A protein surface rich in arginine poses an awkward chemical problem. Its charged groups are well solvated, and a binder that covers them has to make up for the water it displaces. The site studied here, on a HepT-like domain-containing protein from Hyphomicrobiales, was mostly helical and mixed arginines with acidic and nonpolar residues. All structures and binding outcomes described here were computed, and none was measured.

The target sequence was: MTDARWLEVDDDIESSAKHFRNAAALFDEGLSAADDLPSYKGRMAFMQAMQAGYTSLEGSFERILEILGEEKPTSGGDYHAQVVRRIGRAIRDDRPAILTGTLLHAVDEARRFRHVVRKGYDDFDLAKIGAAVDAARMISTGIQDAIKRFRETMTGDGDGGEGLGGRVSGGR

The starting design, an 80-residue minibinder, was: SKKLTPVETQNMLNQIYLLVFAFYEDDDDEEKDAKNLEKAAAILNRLLDSGISKESIFSMMSSQMIFTSSKSIADLLSKV

A model of the two together, with the target as the first chain:
């Protein structure tokens, strides 16, 4: 039962990494702002891969929060930012941050790019795409190990989860 | 004294990022922004009080916050 919930997290993470890898690969084929159909297909495929990658990633975070017994952030216009805030916070006497360092910043950059896609503007800015691609590469290569490390901390593979060691047949 | 562990320092840097530099879709609330800046300044002062120089804080922030401009980091640090 417990393993099934983390398997679902792992599935979402694998999906996210795949989409972000495909986004980086689409960029490596050469994205163009040219007004022709092949260039348009490349831009749309890239934007969709980035969006699908973030959607899968955020779904995994929501599953993790549920496993931890934490309430999800309040819905609203900044919900996605609140999810990133939650995963980047250590909760004193409870848990470490789920993500920290450059990987947290990569996740926030990918979230920011999702906002650009939602605006639907004709202004395809290749300079802004570079940051999104860098974030996609970092997430696709690092996210599985980061979640695995966090999970190991929370499952008590360390010292924190063994509360029963001293009461073997301790009569009364 | 006020010496910080590496983990404590990293958590404080995360919090500064999330308060000041993270993008928020509805981020036009000037009162919320001012409160967040006050919190970030307090955290920066705790880092300084622990003996970490502004130059070291700038270097640590720049090396991690790779999607944030060095000017934005310098501007924040100029407020403390």
């Amino acid at each position: 039962m417990t393993d099934a919930r983390w398997l679902e997290v792992d599935d979402d993470i694998e999906s996210s990494a795949k989409h972000f890898r495909n986004a980086a690969a689409l960029f490596d084929e050469g994205l163009s702002a040219a007004d022709d159909l092949p260039s348009y297909k490349g831009r749309m495929a890239f934007m969709q891969a980035m969006q699908a990658g973030y959607t899968s990633l955020e779904g995994s975070f929501e599953r993790i929060l549920e496993i931890l017994g934490e309430e999800k952030p309040t819905s609203g216009g900044d919900y996605h930012a609140q999810v990133v805030r939650r995963i980047g916070r250590a909760i004193r006497d409870d848990r470490p941050a789920i993500l920290t360092g450059t990987l947290l910043h990569a996740v926030d950059e990918a979230r920011r790019f999702r906002h650009v896609v939602r605006k639907g503007y004709d202004d395809f800015d290749l300079a802004k795409i570079g940051a999104a691609v860098d974030a996609a590469r970092m997430i696709s290569t690092g996210i599985q190990d980061a979640i695995k490390r966090f999970r190991e901390t929370m499952t008590g593979d360390g010292d924190g989860g063994e509360g029963l060691g001293g009461r073997v047949s301790g009569g009364r | 004294s006020k010496k910080l562990t590496p983990v404590e320092t990293q958590n404080m840097l995360n919090q500064i990022y999330l308060l000041v530099f993270a993008f928020y879709e509805d981020d036009d609330d000037e009162e919320k922004d001012a409160k967040n800046l006050e919190k970030a300044a307090a955290i920066l002062n705790r880092l300084l009080d622990s003996g970490i120089s502004k130059e070291s804080i700038f270097s640590m922030m720049s090396s991690q916050m790779i999607f944030t401009s060095s000017k934005s980091i310098a501007d924040l640090l100029s407020k403390v």

The binder initially met the target through its first helix, from Gln10 to Leu18, and through a loop bearing Met65, Ile66 and Phe67. Each trial made one or more substitutions in the best design so far, called the parent, and was judged against it.

The first trial made A22S in the loop after the binder's first helix, where Ala22 had only grazed the target's Asp108 and Arg111. The substitution was computed to be favorable and was carried forward. Ser22 formed hydrogen bonds with both residues, suggesting that a small polar side chain suited this charged spot better than a methyl group.

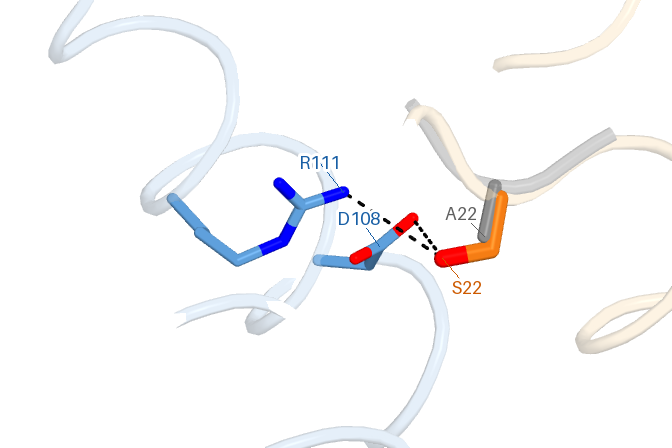
A22S beside target Asp108 and Arg111, with the old side chain in gray, the new one in orange and target residues in blue. Each close-up shows one of several predicted models, with close polar atoms joined by dashes; only those that persist from model to model count as bonds in the text.

Trial 2 tested Q10T in the first helix, replacing a glutamine that hydrogen-bonded to target Thr100. The variant underperformed in silico and was dropped. Thr10 made only faint contact with target Thr100 and Gly101, and although binder Gln64 gained contact with Gly101, binder Asn14 lost its hydrogen bond to the backbone of target Gly88. Threonine was probably too short to reproduce the glutamine's bond.

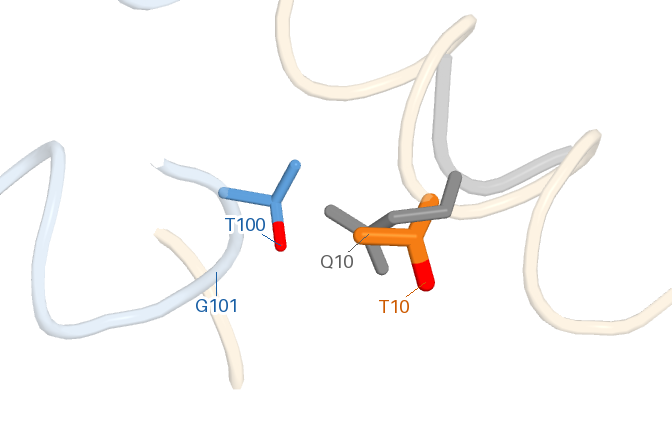
Q10T with target Thr100 and Gly101.

In trial 3, Q10R exchanged the same glutamine, still bonded to target Thr100, for arginine. This was predicted to be very harmful, and the parent stayed. The variant could not be placed reliably on the target, so any explanation is tentative: it may have lost the hydrogen bond while bringing positive charge toward an already basic surface.

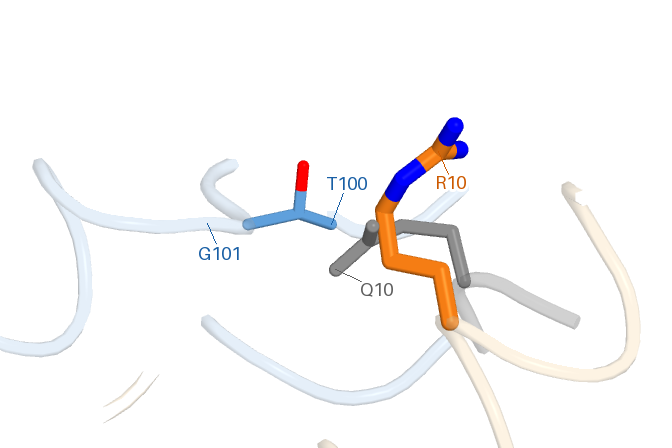
Q10R near target Thr100 and Gly101.

Trial 4 introduced I66A, trimming a binder loop residue that lay against the target's Thr102 and Met138. The result was expected to be a weaker binder and was set aside. No dependable pose emerged, but alanine plausibly offered too little nonpolar surface to cover that patch.

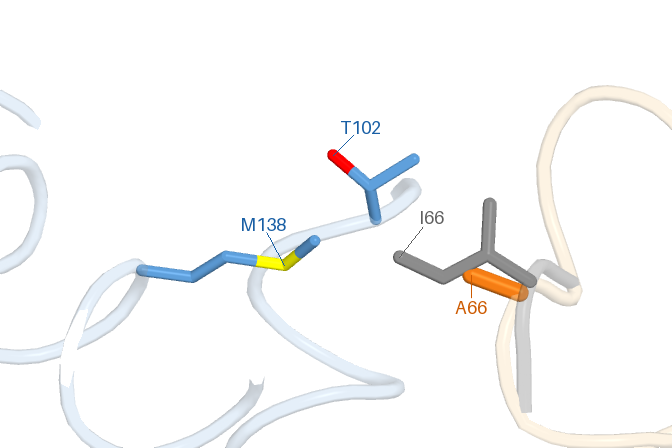
I66A with target Thr102 and Met138.

Next door, Phe67 nestled among the target's His105, Ala106, Glu109, Ala131, Asp134, Ala135 and Met138, and trial 5 replaced it through F67K. The substitution was computed to be strongly unfavorable and was discarded. The binding geometry was uncertain. Although nearby acids might seem to invite a lysine, the alanines and methionine made this a largely nonpolar pocket, where burying a charge would probably be costly.

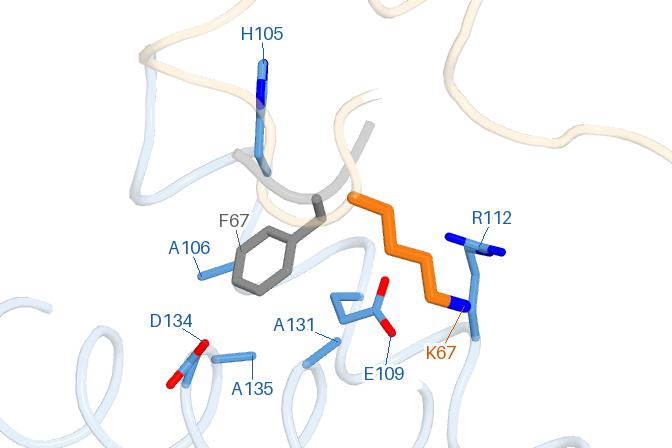
F67K among target residues including His105, Glu109, Ala131, Asp134 and Ala135.

Trial 6 made L18F in the first helix, where leucine rested on target Arg85 and Gly88. The modelled interface improved greatly, and this variant became the parent. Phe18 lay against target Val84 and Arg85, whose nonpolar portions likely suited a broad, flat ring.

Contacts also shifted elsewhere. Binder Asn11 gained a hydrogen bond to the backbone of target Ala90, binder Tyr24 met target His115, and binder Asp26 formed a salt bridge with target Lys119. Meanwhile, the binder's Gln10 and Asn14 lost their hydrogen bonds to target Thr100. Part of the benefit may therefore have come from the whole binder settling differently.

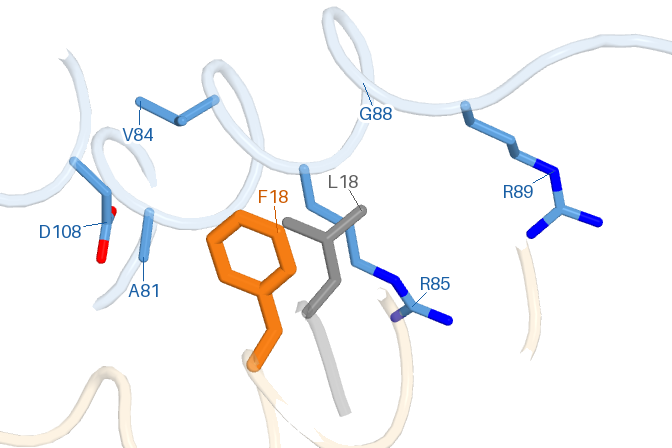
L18F with surrounding target residues, including Val84, Arg85 and Gly88.

In trial 7, M65V altered the binder loop methionine that leaned on target His105. The variant underperformed by a wide margin in silico, so Met65 was retained. With no trustworthy pose, contacts could not explain the loss. A short side chain branched close to the backbone may have lacked the reach, or changed the shape of the loop.

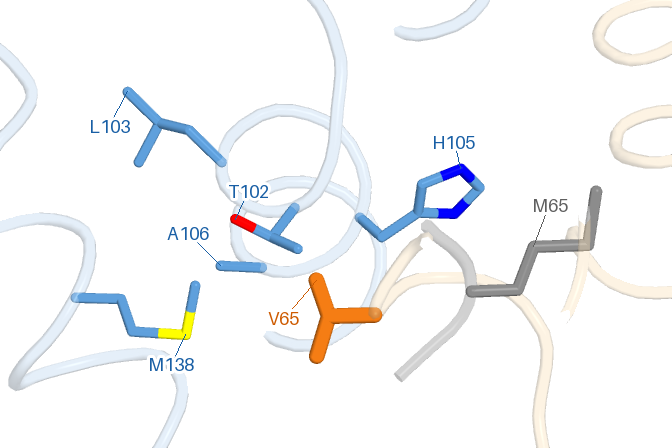
M65V, with the variant laid onto the earlier design's pose, near target Thr102, His105 and Met138.

Trial 8 tested F67M at the binder phenylalanine lodged between the target helices carrying His105 and Met138. It was predicted to be very harmful and was not kept. Met67 still touched target Glu109, Ala131, Asp134 and Ala135 but lost His105, Ala106 and Met138. Binder Tyr24 also traded contact with target Arg112 for a hydrogen bond to Arg111. Hydrophobicity alone was apparently insufficient in a pocket that the ring filled more completely.

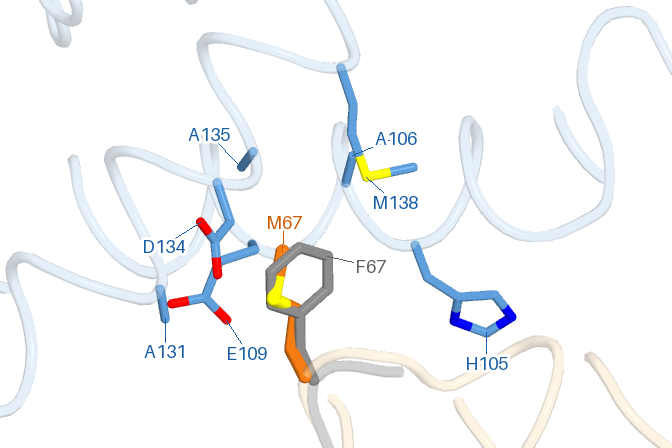
F67M amid target His105, Ala106, Glu109, Ala131, Asp134, Ala135 and Met138.

Trial 9 made E25M, removing a binder loop carboxylate that formed a salt bridge with target Lys128. The substitution was predicted to be harmless but offered no gain, and the parent stood. Met25 found no lasting partner, and the variant also lost the bridge from binder Asp26 to target Lys119 and the contact of binder Tyr24 with target Arg112. Exposed salt bridges often contribute little because water competes for both charges, which may explain this tolerance.

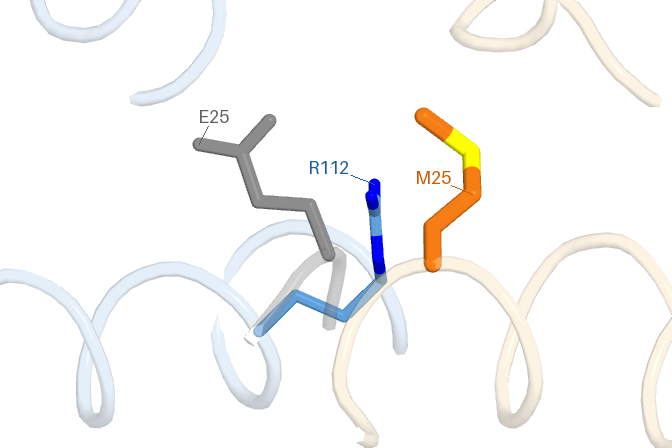
E25M near target Arg112, with the old binder laid onto the new pose.

Trial 10 combined Q15D, F23K and I66V. In the parent, Gln15 on the first helix brushed target Arg85, the loop residue Phe23 hydrogen-bonded through its backbone to target Arg112, and Ile66 contacted target Thr102 and Met138. The combination outperformed the parent in silico, and all three substitutions were carried forward.

Asp15 formed salt bridges with target Arg85 and Arg89, Lys23 preserved the backbone bond, and Val66 kept only the Thr102 contact. Binder Asn11 gained contact with target Arg89 and binder Tyr24 engaged target Asp78, while binder Asp26 lost its bridge to target Lys119. Placing an acid beside neighboring arginines is an appealing explanation, but no variant separated its effect from those of the other substitutions.

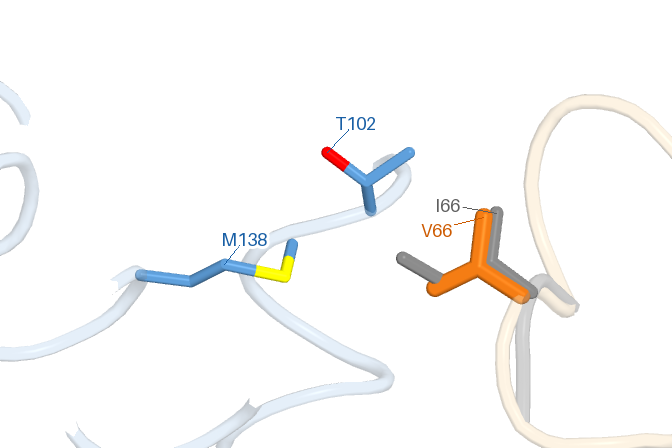
I66V with target Thr102 and Met138.

In trial 11, E25D shortened the binder glutamate, which by then paired with both Arg112 and Lys128 of the target. Predicted binding was essentially unchanged, and Glu25 stayed. Asp25 held only Arg112, and a distant salt bridge between binder Glu8 and target Arg92 disappeared. As with methionine at this position, the lost charge pairs seemed to matter little.

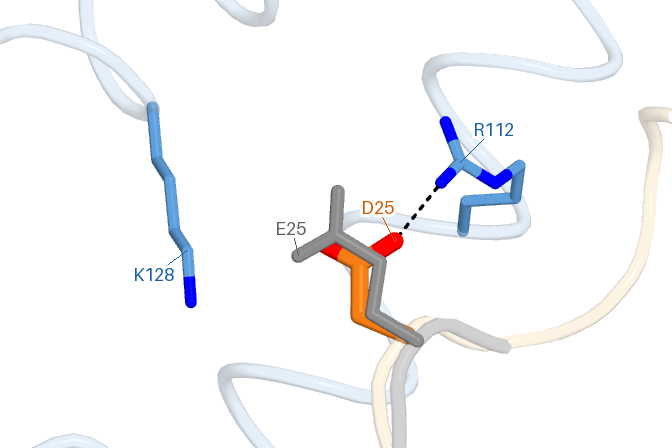
E25D with target Arg112 and Lys128.

Trial 12 made S22G, removing the side chain of a serine that now hydrogen-bonded to target Arg111 through its backbone. The substitution was computed to be neutral and was not adopted. Gly22 made the same bond, which required no side chain. Whatever the hydroxyl had offered in the first trial, it appeared dispensable in this later parent.

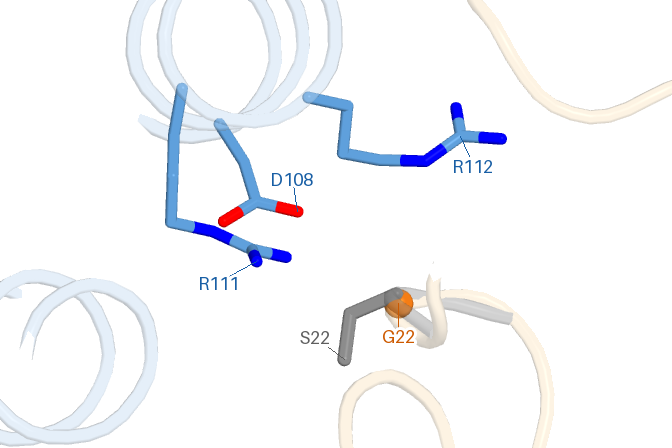
S22G beside target Asp108, Arg111 and Arg112.

Trial 13 introduced Q10E, at a stage when binder Gln10 only skimmed target Thr100. The modelled interface neither improved nor deteriorated, leaving the parent in place. Glu10 lightly touched target Thr100 and Gly101, probably remaining exposed enough that its charge cost little.

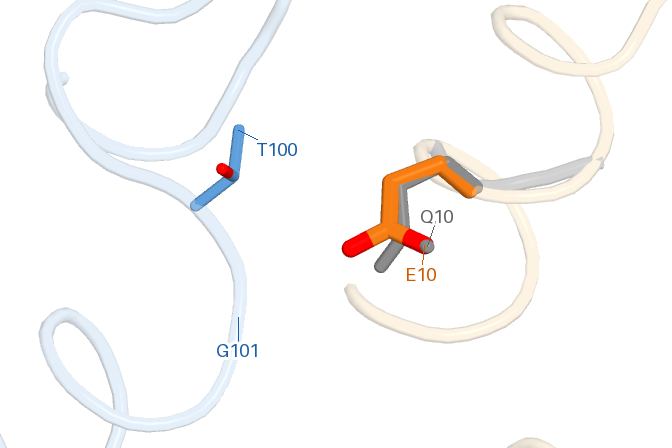
Q10E near target Thr100 and Gly101.

With Q10M, trial 14 put a nonpolar chain in place of that glutamine at the edge of target Thr100. The variant performed about as well as the parent in silico and was not taken forward. Met10 settled against Thr100, while binder Tyr24 lost its hydrogen bond and packing with target Asp78. The gain and loss may have offset each other, or both may have been minor.

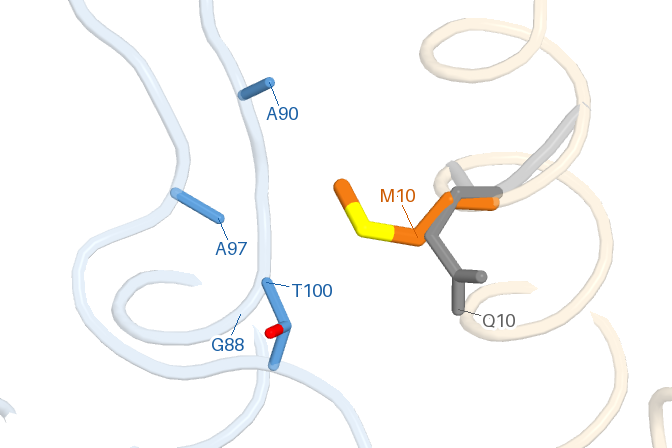
Q10M with target Gly88, Ala90, Ala97 and Thr100.

Trial 15 tested S22K at the binder serine whose backbone bonded to target Arg111. The modelled interface deteriorated, so serine remained. Lys22 reached target Ala81 but gave up the backbone bond. Binder Lys23 also lost its bond to target Arg112, and binder Tyr24 came away from target Arg111. Since glycine had been tolerated, the likely trouble was a long, positive side chain disturbing the loop beside these arginines.

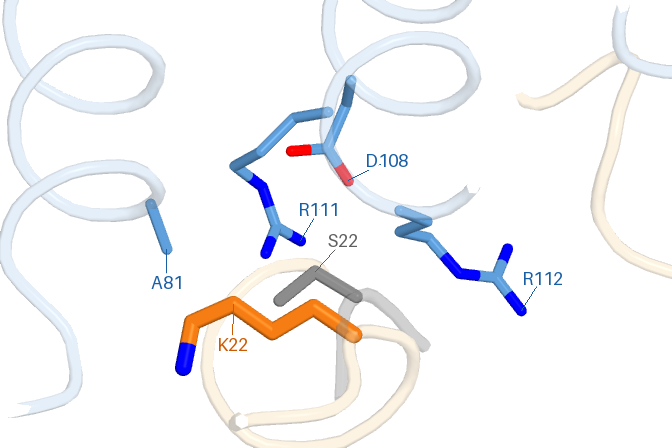
S22K among target Ala81, Asp108, Arg111 and Arg112.

Trial 16 changed three binder aromatics through F18Y, Y24K and F67Y. Phe18 had rested on target Val84 and Arg85, and Phe67 had filled its pocket between target His105 and Met138. Tyr24 had lain against target Asp78, Arg111, Arg112 and His115, hydrogen-bonding to the first two. Together the substitutions were computed to be unfavorable, and none was kept.

Tyr18 lost the Val84 contact, and Lys24 touched only His115, to which it hydrogen-bonded. Tyr67 gained hydrogen bonds to target Asp134 and the backbone of Ala135 but lost Met138. The new polar bonds apparently did not repay the lost packing, although the cost could not be assigned to any one substitution.

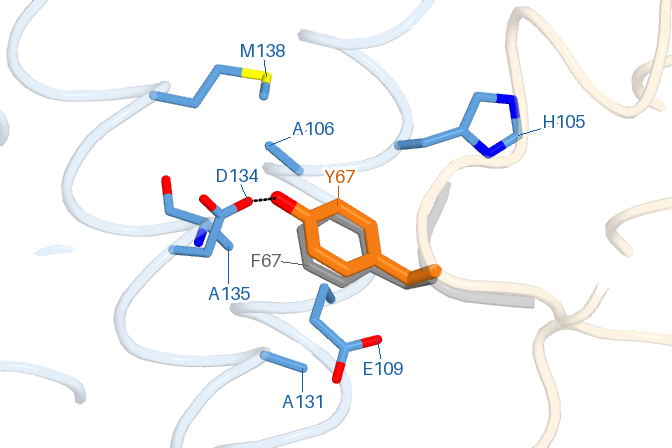
F67Y surrounded by target residues including His105, Asp134, Ala135 and Met138.

Trial 17 combined Q10R, Y17Q and F67L. In the parent's first helix, Gln10 grazed target Thr100, while Tyr17 lay against target His105 and Asp108 and hydrogen-bonded to the latter. Phe67 occupied its usual pocket. The variant was expected to be a weaker binder and was set aside.

Arg10 hardly engaged Thr100, and Gln17 kept only a trace of the tyrosine's contacts. Leu67 bonded through its backbone to target His105 but lost Ala106, Ala131 and Met138. Elsewhere, binder Ser22 gained a hydrogen bond to target Asp108 and binder Glu25 gained packing with target Lys128, while binder Glu8 lost its bridge to target Arg92. Losing the aromatic rings was a plausible cause, though not an isolated one. Q10R alone had incurred a larger predicted penalty in trial 3, which suggests that its effect depended on the surrounding design.

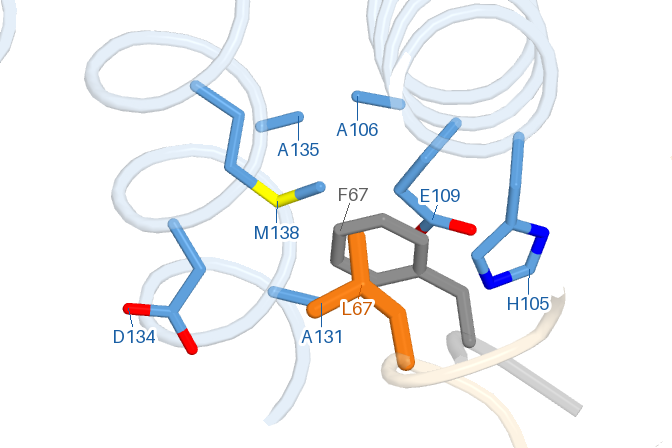
F67L with target residues including His105, Ala106, Glu109, Ala131 and Met138.

The best design overall came from trial 10 and carried Q15D, L18F, A22S, F23K and I66V. It far outperformed the starting design in silico, and its interface was predicted with confidence.

Its sequence was: SKKLTPVETQNMLNDIYFLVFSKYEDDDDEEKDAKNLEKAAAILNRLLDSGISKESIFSMMSSQMVFTSSKSIADLLSKV

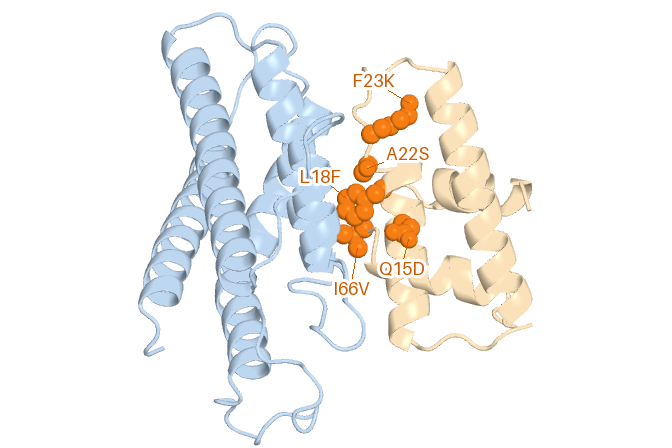
The whole final complex, with the target in pale blue, the binder in pale orange and side chains that differ from the start as orange spheres.

For this target, the predictions favor aromatic anchors surrounded by compatible polar groups. The clearest preferences are for phenylalanine at binder position 67, filling the pocket between target His105 and Met138, and phenylalanine at 18, against target Val84 and Arg85. Beside the pocket, they favor methionine at binder position 65 and valine or isoleucine at 66. Binder Tyr17 against target His105 and Asp108, binder Tyr24 among target Asp78, Arg111, Arg112 and His115, and binder Asp15 facing target Arg85 and Arg89 also appear useful, though each was tested only in combination. Binder position 22 is best kept small, as serine or glycine.

Binder position 25 tolerated aspartate or methionine, and position 10 tolerated glutamate or methionine in a parent where its hydrogen bond had already gone. The predictions disfavor threonine or arginine at 10 while that bond is present, lysine at 22, valine at 65 and alanine at 66. They also strongly disfavor trading the ring at 67 for a flexible chain, whether charged like lysine or nonpolar like methionine.